# A nanobody against the charged face of YhcF

How do you grip a protein surface crowded with glutamates and lysines? Water already suits those side chains, so a binder has to repay the cost of displacing it, matching charges and finding what nonpolar surface it can. That was the problem posed by a largely helical site on YhcF, a GntR-family transcriptional regulator from Bacillota.

The target sequence: MEFNNNIPIYLQVIEKIKQDIVTGRLKAGDKMLSSREYSTMLGINFNTVARVYKEMEMEEILFTKRGLGTFITESPERVKSLRYEMAKKQIDDFIRGMEQIGFTREDMIKFIAENK

The starting nanobody: QVQLVETGGGLVQPGGSLRLSCTASGFTLSKYNTRWVRQAPGKGLEWLSGIYQYLGPTTYADSVKGRFTISRDNAKNTLYLQMNSLQPDDTAVYFCAAYRSRYSDSYSSGESRLYWGQGTQVTVSS

Folding the sequences together gives this model.
Amino acid sequence: MEFNNNIPIYLQVIEKIKQDIVTGRLKAGDKMLSSREYSTMLGINFNTVARVYKEMEMEEILFTKRGLGTFITESPERVKSLRYEMAKKQIDDFIRGMEQIGFTREDMIKFIAENK
Amino acid sequence: QVQLVETGGGLVQPGGSLRLSCTASGFTLSKYNTRWVRQAPGKGLEWLSGIYQYLGPTTYADSVKGRFTISRDNAKNTLYLQMNSLQPDDTAVYFCAAYRSRYSDSYSSGESRLYWGQGTQVTVSS
Repeated sequence: MEFNNNIPIYLQVIEKIKQDIVTGRLKAGDKMLSSREYSTMLGINFNTVARVYKEMEMEEILFTKRGLGTFITESPERVKSLRYEMAKKQIDDFIRGMEQIGFTREDMIKFIAENK
Repeated sequence: QVQLVETGGGLVQPGGSLRLSCTASGFTLSKYNTRWVRQAPGKGLEWLSGIYQYLGPTTYADSVKGRFTISRDNAKNTLYLQMNSLQPDDTAVYFCAAYRSRYSDSYSSGESRLYWGQGTQVTVSS
């Protein structure tokens, strides 16, 4: 995994895991690598992965079974909602960026319809 | 002041109904994933129902499916829980919660990610 130097590492790892979940590369209910295993695999600090897992538990994307490890949510509804949250983020970023350079919502609709 | 405030709890007979409200101040509730949870005496937190921030489905725990209905009024910045067919084991303190994902860019940073209300007591007793 390659990291962008302008973005905190833990946020980039969170986004990668979210992408893997919504695309099906990681499946609902699957066990995550331990924080130690994952930090070794990524070549990053253990505390960074621990923060990633804690943050994603707060967002109901991961959960911990005491003594058994950390798992991807078993909720298909949460995975679906996560996919929509990620789509909304992209839409909001697109709208904001286009408005900053003077385009209206109506213009954006035309551009998307014409972009083949 | 950023807060969530629950209202609408009280004493009700078995088989009765209550409607809980959760009003957000200082932030826009529709931008957050929202849920209801409860804590019965001597028990842990039980997740009940949620509305996700964008196009996501409403969800219900099996224990309340068919009896409870979650809804949101964006104009009033308020989350609701309609509770029907209440039974004594529904007795609990009911909390609302709101959380929002952090993203790797600067415009979404700085907002609190998780808010909890203070809770409202629901007692089901003859």

Residues are numbered sequentially along each chain, without an antibody numbering scheme. Every structure and binding change here was computed by a model, and none was measured. Each trial added mutations to the running best, initially the starting nanobody.

## CDR3 and its charged neighbours

Trial 1 was S104N+R113E, which seemed in the model to disfavor complex formation relative to the running best. The binder's Ser104 had only grazed target Ile7 and Leu11, while its Arg113 formed a salt bridge with target Glu55. The variant had no reliable pose. Repulsion between the new glutamate and Glu55 was a plausible cause, though neither mutation was tested alone.

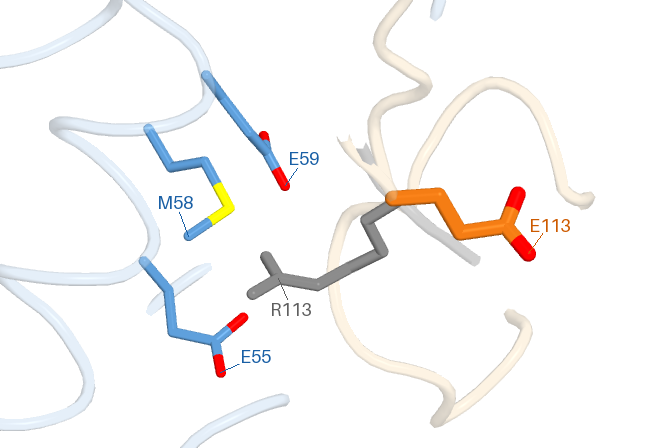
R113E overlaid on the earlier pose near target Glu55, Met58 and Glu59, with the old side chain gray, the new one orange and target residues blue. In every panel, a dashed line is a polar contact in that particular model; the text goes by what most predictions agree on, which may be fewer bonds.

For trial 2, S104F+Y107D, the predicted binding verdict was roughly steady. The new Phe104 lay against target Lys88 and Lys89, and binder Tyr103 gained contacts with target Glu15 and Lys18. However, Asp107 lost the packing that Tyr107 had made on target Arg96. Gains and losses may have cancelled, and the starting design stayed.

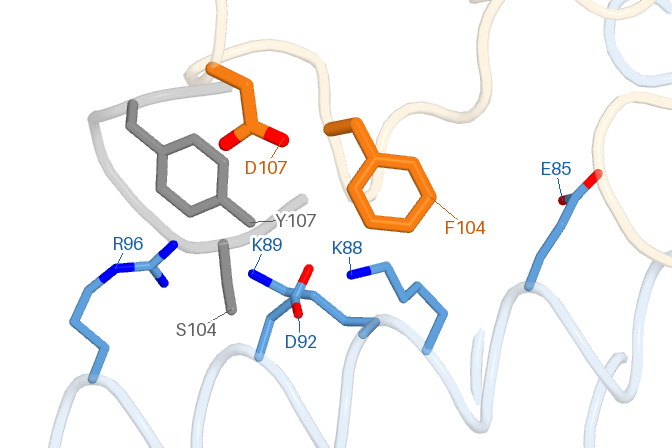
S104F+Y107D near target Lys88, Lys89 and Arg96, with the old binder overlaid on the new pose.

In trial 3, the model suggested that S108Y+S112R left affinity lower than before. Neither binder serine had held a steady contact, and the variant could not be placed with confidence, so the contacts did not explain this loss.

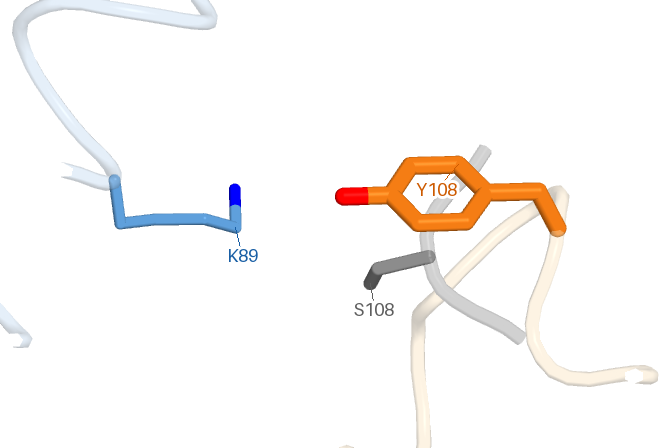
S108Y overlaid on the earlier pose near target Lys89.

## The side chains of CDR2 and CDR3

Trial 4 built Y52L+Y107Q from the running best, and it was predicted to be the weaker binder. The binder's Tyr52 had rested on target Arg78 and Ser81, and its Tyr107 on Arg96. Aromatic rings offer arginine a flat face that leucine and glutamine cannot match. That may have mattered, but no trustworthy pose emerged to show it.

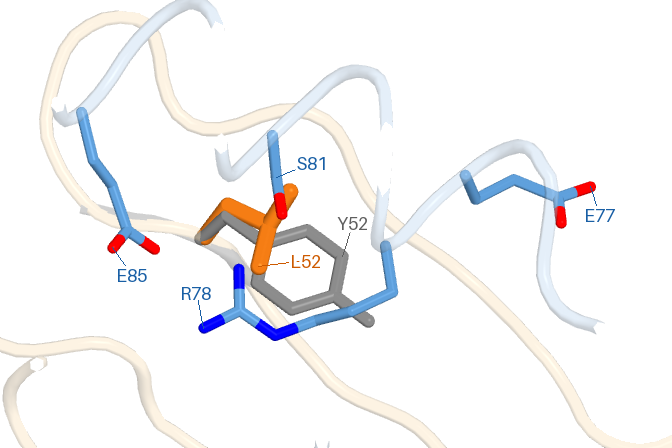
Y52L overlaid on the earlier pose near target Glu77, Arg78, Ser81 and Glu85.

For trial 5, Y99N+R102Y, the computed result was weaker binding. Binder Tyr99 had packed against target Glu59 and Glu60, hydrogen-bonding to the latter. Binder Arg102 had hydrogen-bonded to target Tyr10 while sitting near the like-charged Arg51. The new pose was uncertain, but any relief of that repulsion apparently failed to cover the losses.

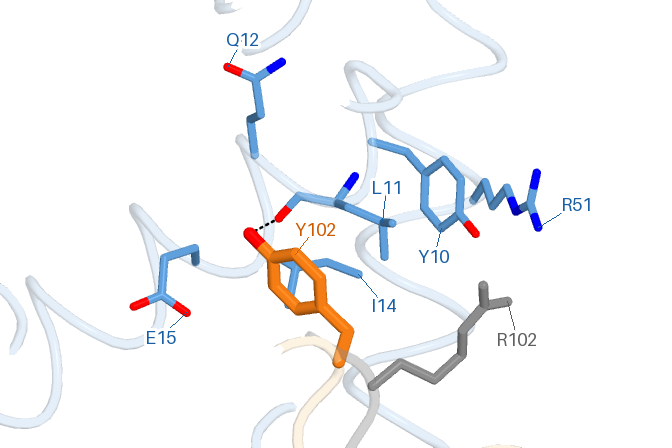
R102Y with target residues including Tyr10, Leu11, Glu15 and Arg51.

Trial 6, P57A+S104F, seemed in the model to favor complex formation strongly over the running best. The binder's Ala57 kept the contact that proline had made with target Glu77. Where Ser104 had scarcely reached the target, Phe104 lay across Glu85, Lys88 and Lys89. Those charged residues have hydrocarbon stems, which probably gave the ring a nonpolar bed.

Elsewhere, binder Trp47 and Tyr52 gained contacts with target Glu60, and binder Tyr99 with Met58. The binder's Thr59 lost its packing on Glu77, and its Ser101 lost a hydrogen bond to Glu85. Neither mutation could take sole credit, and both were carried into the new running best.

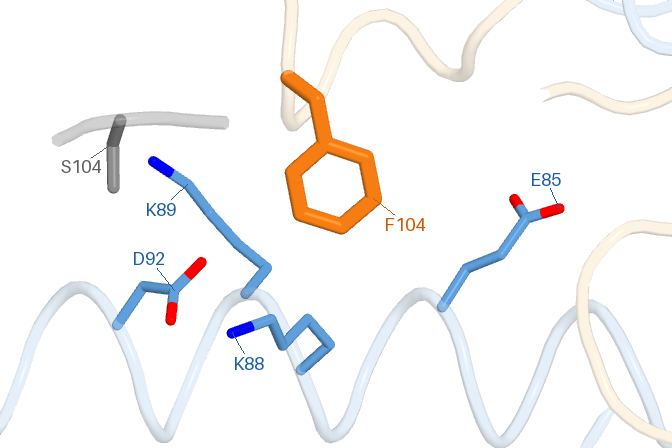
S104F near target Glu85, Lys88, Lys89 and Asp92, with the old binder overlaid on the new pose.

For trial 7, R102K+F104L, the verdict was that predicted binding worsened. Binder Arg102 had by now formed a salt bridge with target Glu55, and lysine preserved it. Leu104, however, gave up the phenylalanine's packing and turned toward target Ile7, Leu11, Gln12 and Glu15, with a backbone hydrogen bond to Lys89. Binder Tyr103 also traded target Glu15 for Glu85. The rearranged loop may have fitted less well despite its new contacts.

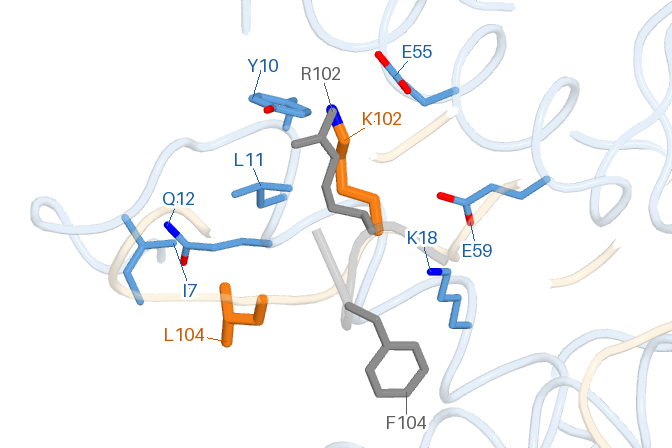
R102K+F104L with target residues including Ile7, Leu11, Glu55 and Glu59.

In trial 8, the model suggested that Q53R+R113I left affinity far lower. Binder Gln53 had no lasting contact in the running best, whereas Arg113 paired with target Glu55 and Glu59. No dependable pose was found. A nonpolar isoleucine may have suited that acidic patch poorly, or the added arginine may have disturbed CDR2.

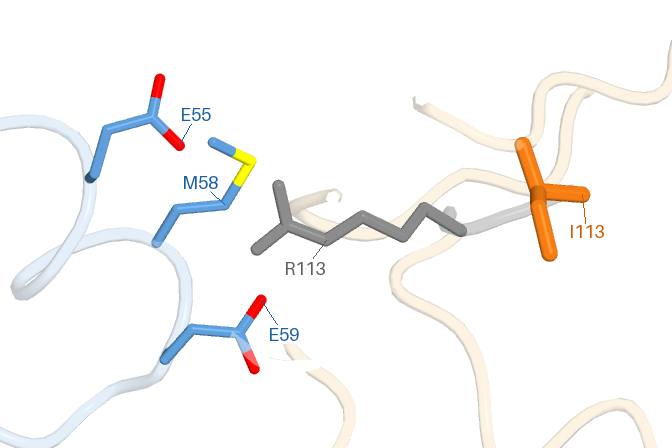
R113I with target Glu55, Met58 and Glu59.

Trial 9 introduced Y54I+Y99N into the running best, giving a much weaker predicted binder. Binder Tyr54 had leaned on target Tyr84, Glu85 and Lys88, while Tyr99 covered Met58, Glu59 and Glu60. The variant's placement was unresolved, but removing these rings probably stripped packing from both patches. Y99N had now appeared in two losing pairs, though never alone.

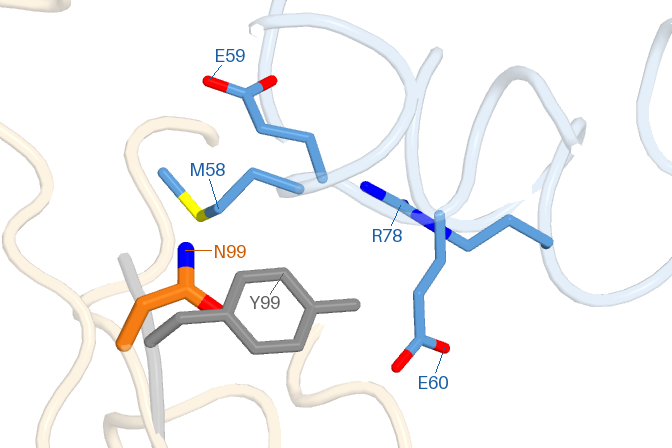
Y99N overlaid on the earlier pose near target Met58, Glu59, Glu60 and Arg78.

## CDR1 and the target's glutamates

For trial 10, N33W+R35V, the calculation gave far weaker binding. Binder Asn33 had hydrogen-bonded to target Glu85. Binder Arg35 had formed a salt bridge with Glu60 and a hydrogen bond to the backbone of Met58. Valine could supply neither, and tryptophan might have crowded the interface, although there was no secure pose to check.

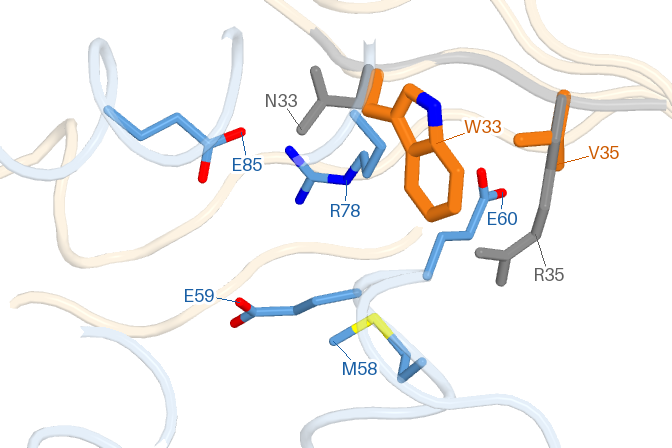
N33W+R35V overlaid on the earlier pose near target Met58, Glu60 and Glu85.

Trial 11, N33R+S101N, appeared in the prediction to disfavor complex formation strongly relative to the running best. Binder Ser101 had only brushed target Lys18, Glu59 and Glu85, while Asn33 had its hydrogen bond to Glu85. An arginine near a glutamate sounds attractive, yet no convincing pose resulted. Perhaps the larger side chains lacked room.

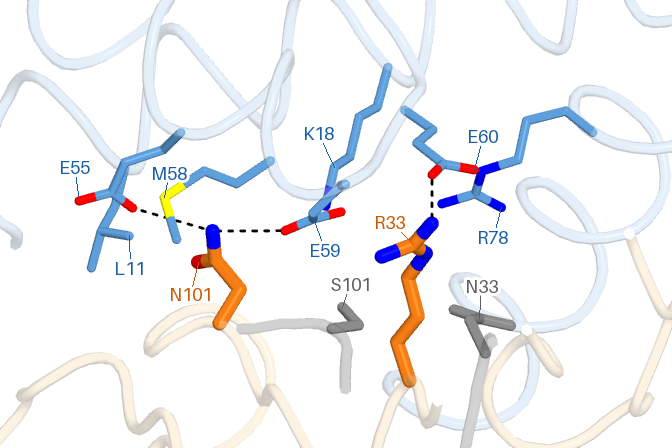
N33R+S101N with target residues including Lys18, Glu59, Glu60 and Arg78.

For trial 12, N33H+Y99I, the modelled binding verdict was sharply worse. The pair replaced both the binder amide that bonded to target Glu85 and the tyrosine that bonded to Glu60. Histidine can hydrogen-bond, but with a different shape, and an isoleucine side chain cannot. Without a reliable pose, the blame could not be divided.

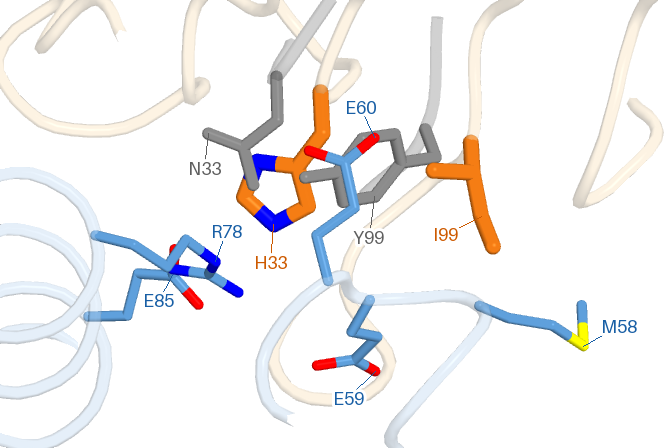
N33H+Y99I with target residues including Glu59, Glu60 and Glu85.

## The loops against the target's helices

In trial 13, the model suggested that A57E+F104S lowered affinity. Binder Glu57 still touched target Glu77, as alanine had, but now set acid beside acid. Ser104 made no steady contact where phenylalanine had covered target Glu85, Lys88 and Lys89. Lost packing and added repulsion were both reasonable explanations.

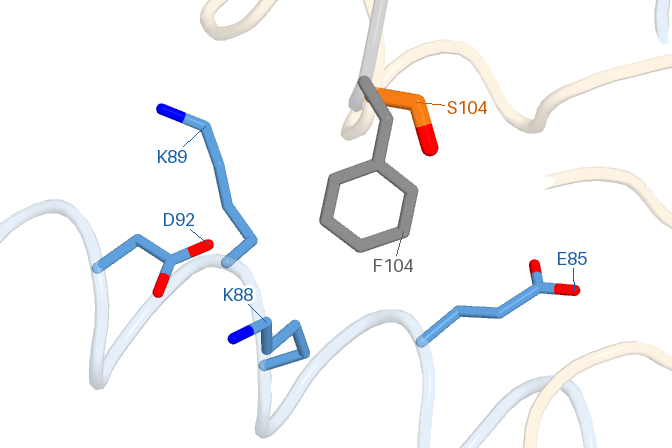
F104S with target Glu85, Lys88, Lys89 and Asp92.

Trial 14 made R35G+F104L from the running best, and it was expected to bind far more weakly. Glycine removed the binder side chain that held target Glu60 and the Met58 backbone, while leucine replaced the ring on Lys88 and Lys89. The model settled on no clear pose. The loss exceeded that of trial 7, which also contained F104L, hinting that Arg35 mattered.

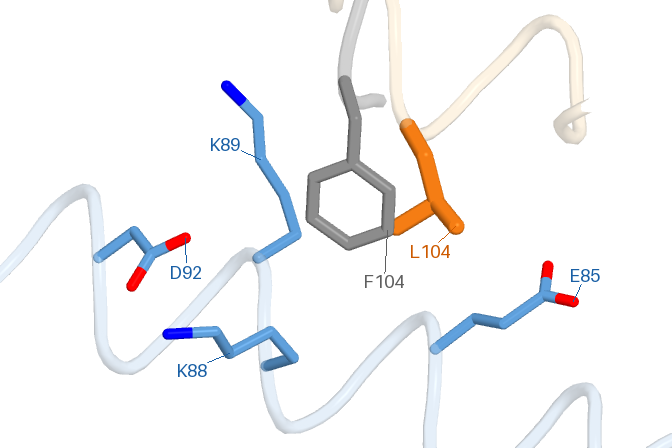
F104L overlaid on the earlier pose near target Glu85, Lys88, Lys89 and Asp92.

For trial 15, S112P+R113K, the computed result was much tighter binding. Binder Pro112 settled against target Met58, where serine had made no steady contact. Lys113 gave up arginine's salt bridges to Glu55 and Glu59 and found no stable partner. Meanwhile, the backbone of binder Thr58 gained hydrogen bonds to target Ser75 and Glu77. Binder Tyr52 traded packing on Ser81 for Glu60, and Tyr99 lost its Met58 contact and its hydrogen bond to Glu60.

Proline may have stiffened the loop while adding nonpolar contact, and lysine kept the positive charge, but their contributions were not separated. Both mutations were carried forward.

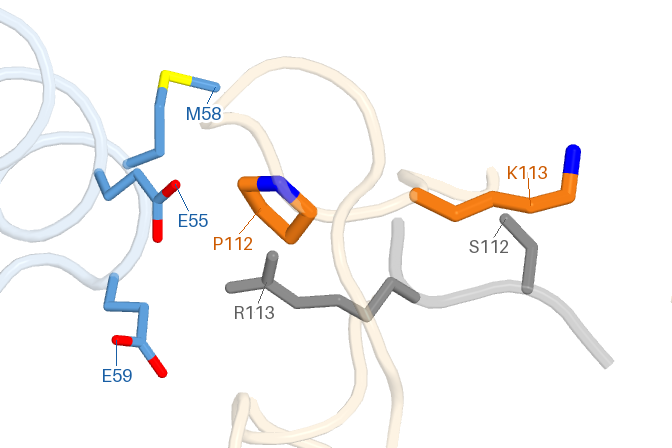
S112P+R113K with target Glu55, Met58 and Glu59.

## The interface as a whole

The overall best design was P57A+S104F+S112P+R113K. It had a confidently modelled interface and was predicted to bind far better than the starting nanobody.

Its sequence: QVQLVETGGGLVQPGGSLRLSCTASGFTLSKYNTRWVRQAPGKGLEWLSGIYQYLGATTYADSVKGRFTISRDNAKNTLYLQMNSLQPDDTAVYFCAAYRSRYFDSYSSGEPKLYWGQGTQVTVSS

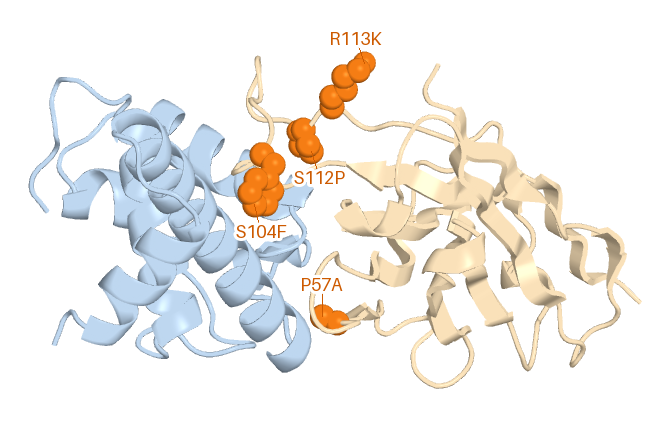
The whole final complex, with the target pale blue, the binder pale orange and the side chains of P57A+S104F+S112P+R113K as orange spheres.

So what did this target want? Because mutations came in pairs, each preference remained an inference. The predictions favored hydrogen-bond donors facing the target's glutamates: a compact Asn33 and Ser101 at Glu85, Arg35 at Glu60, and Arg102 at Glu55. They also favored aromatic rings along charged side chains, with binder Tyr52 on target Arg78, Tyr54 on Glu85 and Lys88, Tyr99 on Glu59, Tyr103 on Glu15 and Lys18, and Phe104 on Lys88 and Lys89. Small nonpolar residues suited binder positions 57 and 112, against target Glu77 and Met58.

The predictions argued against enlarging binder Asn33, removing Arg35, or exchanging the tested rings for smaller side chains. At binder position 113, the salt bridges were dispensable, but pairs that placed an acidic or nonpolar residue there fared poorly, leaving a positive side chain as the favored choice.